# Substitutions in a nanobody against the PLEKHO1 PH domain

The target is the PH domain of bovine pleckstrin homology domain-containing family O member 1 (PLEKHO1).

Target sequence: PPEKVGWVRKFCGKGIFREIWKNRYVVLKGDQLYISEKEVKDEKNIQEVFDLSDYEKCEELRKSKSRSKKNHSKFTLAHSKQPGNTAPNLIFLAVSPEEKESWINALNSAIT

Starting nanobody, numbered sequentially along the chain: EVQLVESGGGLVQAGGSLRLSCVASGITSGFNNAAWYRQPPGNERDWVATIYRGSLNYADSVKGRFTVSRDNAKNTLYLQMNSLEPEDTATYYCWDISNKIWGQGTLVTVSS

Predicted complex (target, then binder):
Amino acid sequence: PPEKVGWVRKFCGKGIFREIWKNRYVVLKGDQLYISEKEVKDEKNIQEVFDLSDYEKCEELRKSKSRSKKNHSKFTLAHSKQPGNTAPNLIFLAVSPEEKESWINALNSAIT
Amino acid sequence: EVQLVESGGGLVQAGGSLRLSCVASGITSGFNNAAWYRQPPGNERDWVATIYRGSLNYADSVKGRFTVSRDNAKNTLYLQMNSLEPEDTATYYCWDISNKIWGQGTLVTVSS
Repeated sequence: PPEKVGWVRKFCGKGIFREIWKNRYVVLKGDQLYISEKEVKDEKNIQEVFDLSDYEKCEELRKSKSRSKKNHSKFTLAHSKQPGNTAPNLIFLAVSPEEKESWINALNSAIT
Repeated sequence: EVQLVESGGGLVQAGGSLRLSCVASGITSGFNNAAWYRQPPGNERDWVATIYRGSLNYADSVKGRFTVSRDNAKNTLYLQMNSLEPEDTATYYCWDISNKIWGQGTLVTVSS
């Protein structure tokens, strides 16, 4: 059984006028993170797979002068700085600040 | 060591077609679990399509227009892109999920 599942919005780049965020279902199971457009009931719907061994920490947005409420629910899974590691940083918005904390705790626990 | 080299990019008018190739070299063979990503100018890499454990999944923006295939004898992953739009302009990367290797990218420019 997975350690944590849920819907988040995933940062997918900048458009002309604003940042692009897309709804994604995320499954944390063991040291693997699975991302899909639909709720995953089996492997048929998996879109992206990441291995947490490529990541060093999960953290909330660092303190900044931003007043955006989305920053209270934003968290980042940061790739490790070892040579040869090309894994992308992953940036998410949780459905609430409470859910953000839950994801941070789960991901950091899985990294350790 | 596994290396991935994409090719087939270029300039094409809207409505046109291109086929991208990603050739894997080195000791490993085949593309059992792999994906295509693209990075529009000035933006982050965005997911395009995945083949994972025999299932194919596509981003909504490319469904019906793009097709992933592979030729295991040539260790090559393909992305057939039809009905191209200016919004498809990006550097396209292949991603070998199992070996955690990105290609160097091939630029696709779609003019209106």

All structures and binding outcomes here are computational estimates, and none has been measured.

## Round 1: Y52E+Y58D

Is Y52E+Y58D in the nanobody likely to hurt the interaction? Yes, predicted binding falls sharply. Binder Y52 rests against target I46 and V49, while Y58 only grazes target E37 and Q47. The variant has no reliable pose. Placing a charge against hydrophobic side chains may be costly, as may bringing another acid near E37.

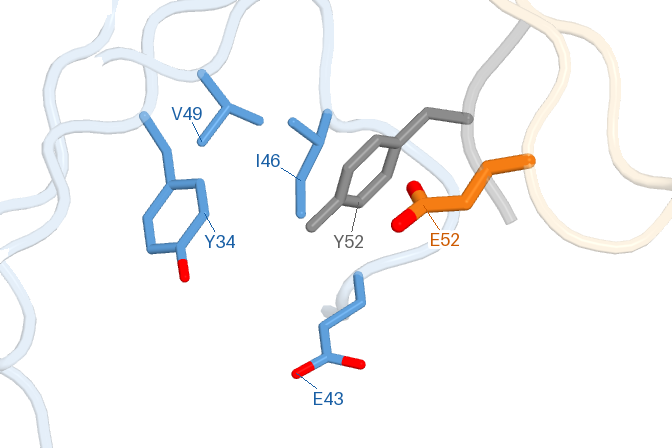
Y52E near target Y34, E43, I46 and V49, with the old side chain gray, the new one orange and target residues blue. Each close-up shows one of several predicted models, with close polar atoms joined by dashes; only those that persist from model to model count as bonds in the text.

## Round 2: Y52V+S55T

Which is predicted to bind more tightly, Y52V+S55T or the starting design? The starting design, by far. The variant cannot be placed with confidence. Valine is hydrophobic but may be too short to cover target I46 and V49, and threonine adds a branch where serine meets target K44. Either could be responsible.

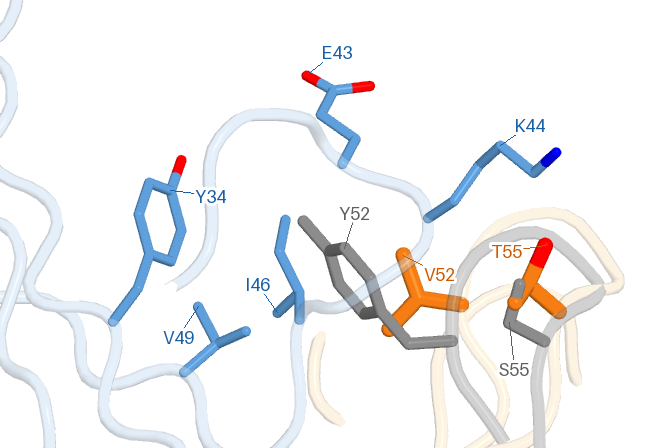
Y52V+S55T near target Y34, E43, K44, I46 and V49.

## Round 3: S55D+Y58L

Should you prioritize S55D+Y58L? Yes, predicted binding rises, and this variant becomes the current lead. Binder D55 keeps serine's contact with target K44 and adds a hydrogen bond to the backbone of target N45. Binder L58 makes no lasting contact, where tyrosine made little. An acid plausibly suits the neighboring lysine, but the gain belongs to the pair.

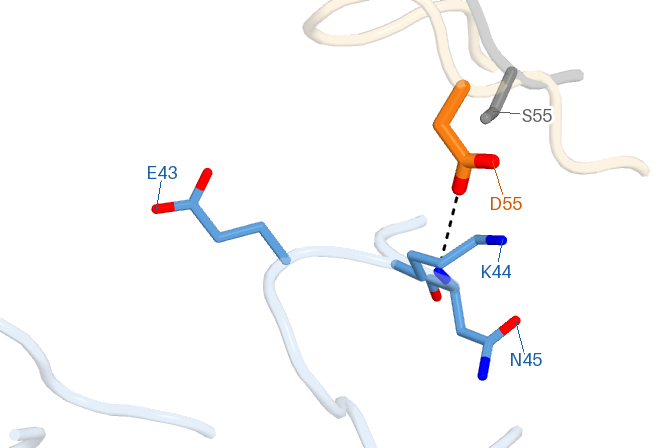
S55D beside target E43, K44 and N45.

## Round 4: T50N+A59S

Does T50N+A59S cost us anything? Yes, much of the predicted binding is lost, and no dependable pose emerges. Binder T50 sits against target Q47 and hydrogen-bonds to its backbone, whereas A59 merely brushes target E37. Disturbing the threonine's fit seems the likelier cause, though neither substitution is tested alone.

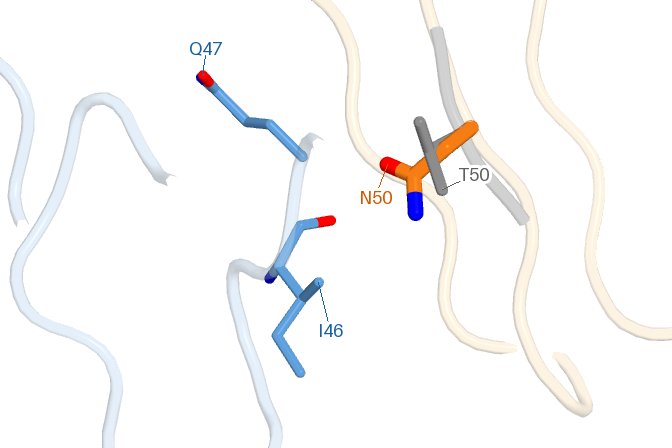
T50N overlaid on the earlier pose, with target I46 and Q47.

## Round 5: Y52N+N57Y

Is Y52N+N57Y likely to weaken the interaction? Yes, it likely weakens it severely. In the current lead, Y52 touches target Y34, I46 and V49, while N57 touches target N45 and hydrogen-bonds to the I46 backbone. The variant's pose is uncertain, but the swap may both remove hydrophobic cover and crowd a polar contact.

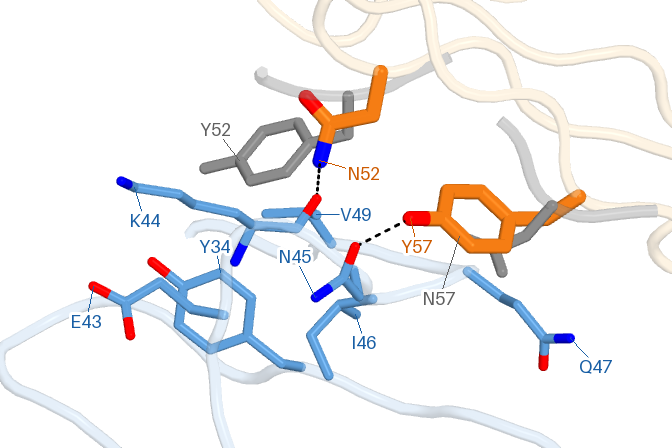
Y52N+N57Y with target Y34, E43 through Q47, and V49.

## Round 6: Y52P

Compare Y52P with the current lead: which should bind more tightly? The current lead, by a wide predicted margin. No trustworthy pose remains, and this time position 52 alone is responsible. Proline probably cannot replace the aromatic ring against target Y34, I46 and V49, and it may also distort the binder's CDR2 loop.

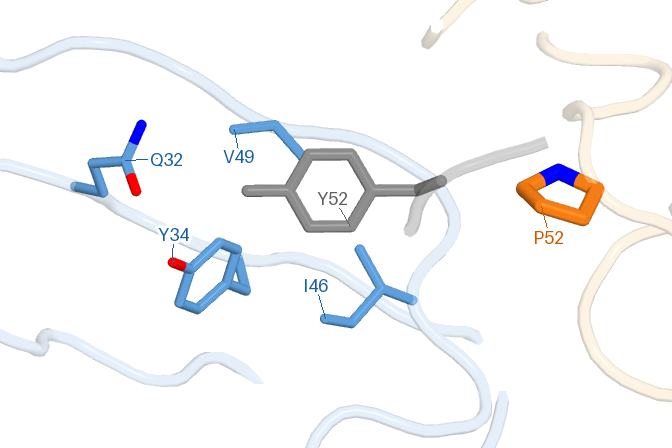
Y52P overlaid on the earlier pose, with target Q32, Y34, I46 and V49.

## Round 7: N57D

Does N57D deserve priority? No, predicted binding falls. Binder D57 touches target Q47 but gives up asparagine's contact with N45 and its bond to the I46 backbone. Binder D55 also loses hold of target K44 and N45. Aspartate resembles asparagine in shape but lacks its hydrogen-bond donor, which suggests that the amide matters.

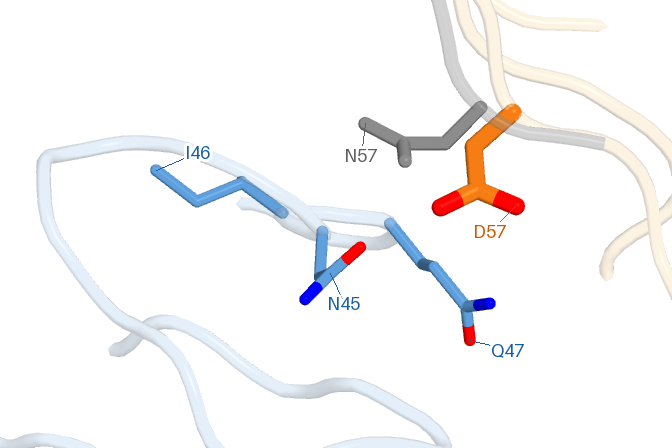
N57D beside target N45, I46 and Q47.

## Round 8: I97Y+S98N

Does I97Y+S98N cost any binding? No, it brings a predicted gain and becomes the current lead. Binder Y97 lies against target V49, as isoleucine does, and adds a hydrogen bond to its backbone. Binder position 98 makes no stable contact either way, while D60 gains contact with target E37. Tyrosine's mix of bulk and polarity is an appealing explanation, though N98 could help indirectly.

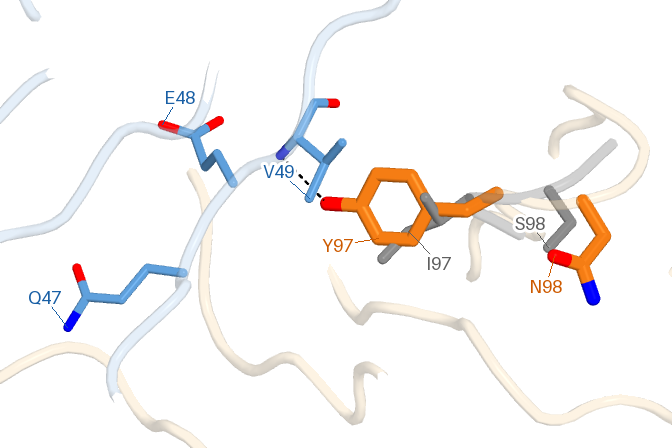
I97Y+S98N near target Q47, E48 and V49.

## Round 9: F31L

Is F31L likely to hurt the interaction? No, predicted binding stays about the same. Neither side chain steadily engages the target from this CDR1 position, which may explain the tolerance. The current lead keeps F31.

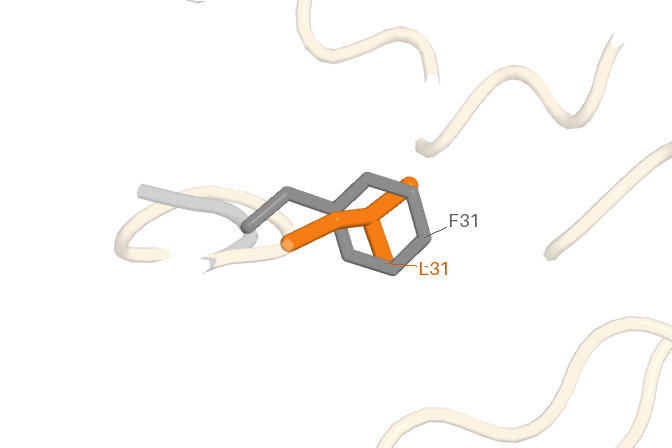
F31L, with no target residue close enough to draw.

## Round 10: K100R

Which is expected to bind more tightly, K100R or the current lead? The current lead. Both side chains form salt bridges with target D51 and D54, but arginine loses lysine's hydrogen bond to target S53. Binder Y97 and W102 also lose their bonds to target V49 and T86, respectively. Despite some new contacts, matching the charge seems insufficient.

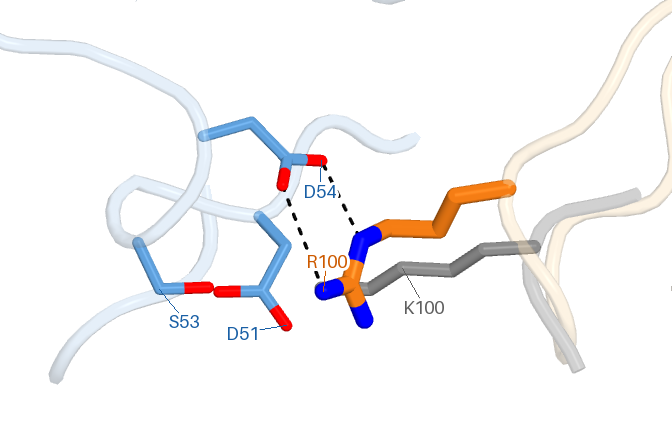
K100R beside target D51, S53 and D54.

## Round 11: N57Y+L58Y

Should you prioritize N57Y+L58Y? No, predicted binding drops steeply, leaving no convincing pose. Tyrosine at binder position 58 is accommodated in the starting design, so suspicion falls on 57. There a large ring replaces the compact amide that bonds to the backbone of target I46.

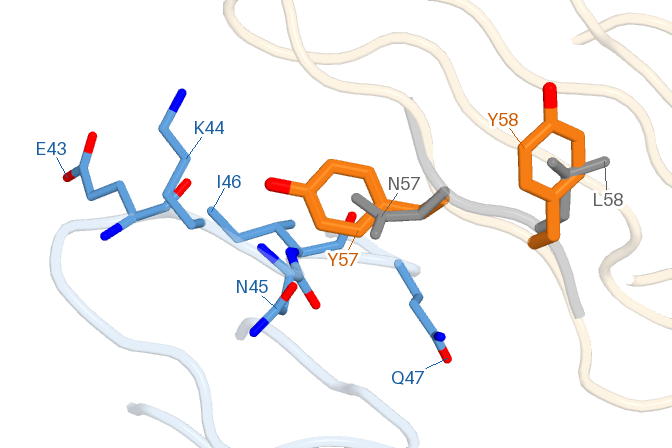
N57Y+L58Y overlaid on the earlier pose, with target E43 through Q47.

## Round 12: N57Q+K100L

Does N57Q+K100L cost us anything? Yes, the predicted loss is large, and the pose is unresolved. Glutamine may be too long to preserve the bond to the target's I46 backbone, and leucine cannot form lysine's salt bridges with target D51 and D54.

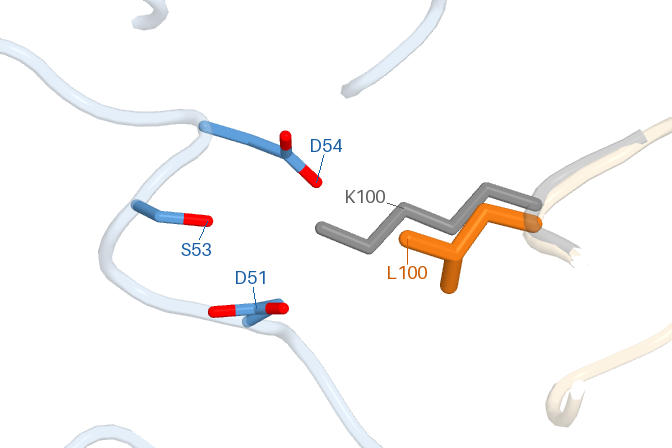
K100L overlaid on the earlier pose, with target D51, S53 and D54.

## Round 13: N57Q+K100D

Is N57Q+K100D likely to harm the interaction? Yes, it likely harms it greatly. Alongside the longer amide at binder position 57, an acid replaces the lysine facing target D51 and D54. Repulsion is a reasonable inference, but there is no reliable pose to show it.

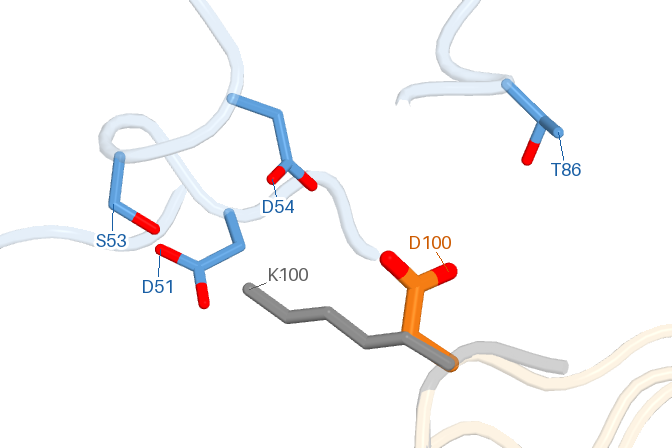
K100D overlaid on the earlier pose, with target D51, S53 and D54.

## Round 14: L58Y+Y97I

Between L58Y+Y97I and the current lead, which has the tighter predicted binding? The current lead. Both substitutions restore starting residues. Binder I97 still touches target V49 but lacks the backbone bond, Y58 makes no stable contact, and D60 loses contact with target E37. This fits a useful role for Y97 without isolating it.

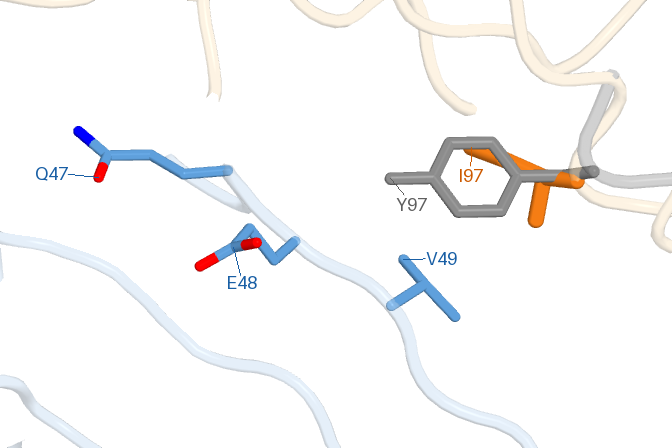
Y97I near target Q47, E48 and V49.

## Round 15: T50N+K100E

Is T50N+K100E worth prioritizing? No, predicted binding falls a long way, with no credible pose. Asparagine may disrupt threonine's bond to the backbone of target Q47, while glutamate may be repelled by target D51 and D54. Their effects cannot be separated here.

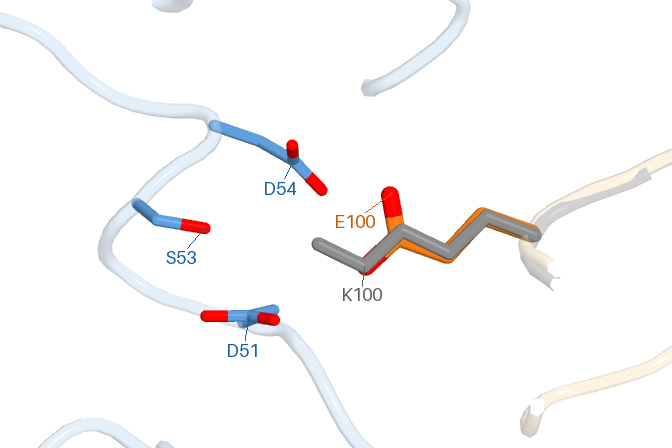
K100E overlaid on the earlier pose, with target D51, S53 and D54.

## Round 16: N33F

Does N33F cost any binding? No, it brings a large predicted gain and becomes the current lead. Binder N33 has no lasting target contact, whereas F33 reaches target V49. Binder Y52 leaves V49, keeps target I46 and picks up target E43. Although binder D55 loses its bond to target N45, better cover of the hydrophobic patch plausibly outweighs that.

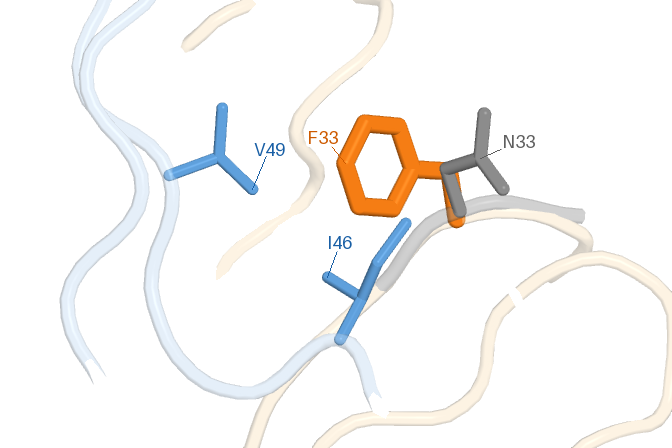
N33F beside target I46 and V49.

## Round 17: R53V

Is R53V likely to hurt the interaction? Yes, predicted binding is far weaker. Binder R53 forms a salt bridge with target E43, while the short, uncharged valine finds no steady partner. Binder N57 also stops resting against target I46. This lone substitution suggests that the charge pair is important.

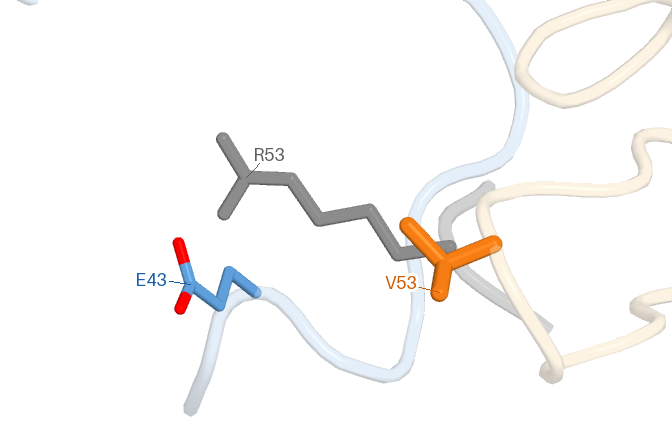
R53V near target E43.

## Round 18: Y52G+Y97R

Which is predicted to bind more tightly, Y52G+Y97R or the current lead? The current lead, by far. Glycine gives up tyrosine's contacts with target E43 and I46. Binder R97 still touches target V49 but trades the backbone bond for bonds to target Q32 and Y34. Binder N57 loses its bonds to the target backbone too, perhaps because glycine loosens CDR2, though either substitution may contribute.

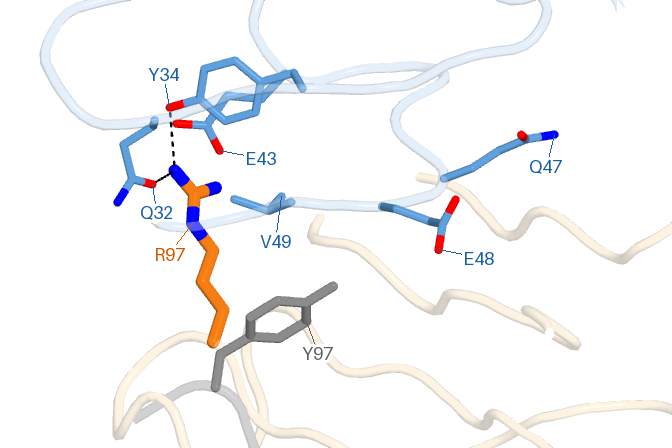
Y97R with target Q32, Y34, E43, Q47, E48 and V49.

## What this target wants from a binder

The best design carries N33F+S55D+Y58L+I97Y+S98N and is predicted to bind far better than the start.

Final sequence: EVQLVESGGGLVQAGGSLRLSCVASGITSGFNFAAWYRQPPGNERDWVATIYRGDLNLADSVKGRFTVSRDNAKNTLYLQMNSLEPEDTATYYCWDYNNKIWGQGTLVTVSS

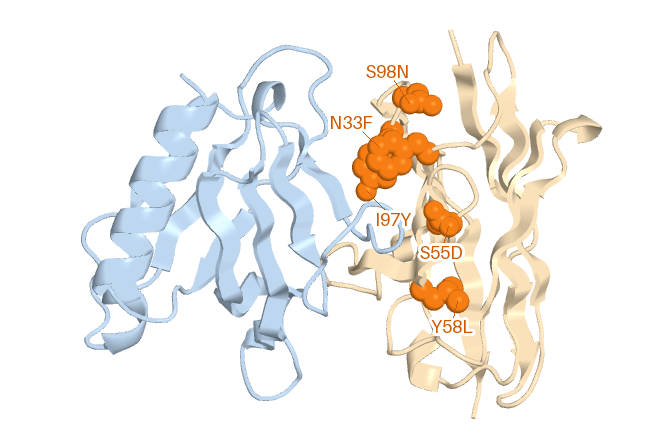
The final complex, with the target pale blue, the binder pale orange and side chains that differ from the start as orange spheres.

The predictions favor aromatic side chains at binder positions 33, 52 and 97, covering target I46 and V49. Single substitutions support F33 and Y52, while the evidence for Y97 comes from pairs.

Along the target backbone from K44 to Q47, they favor compact polar groups at binder T50 and N57, with D55 beside target K44. The binder's framework residues Y37, W47 and W102 add contacts with target E48, Q47 and T86, but are never varied.

The target's acids appear to want positive partners: binder R53 for target E43, and binder K100 for target D51 and D54, where lysine does better than arginine. The predictions argue against removing these charges, giving up the ring at binder position 52, or making 57 acidic. Paired substitutions also counsel caution about enlarging N57 or replacing T50.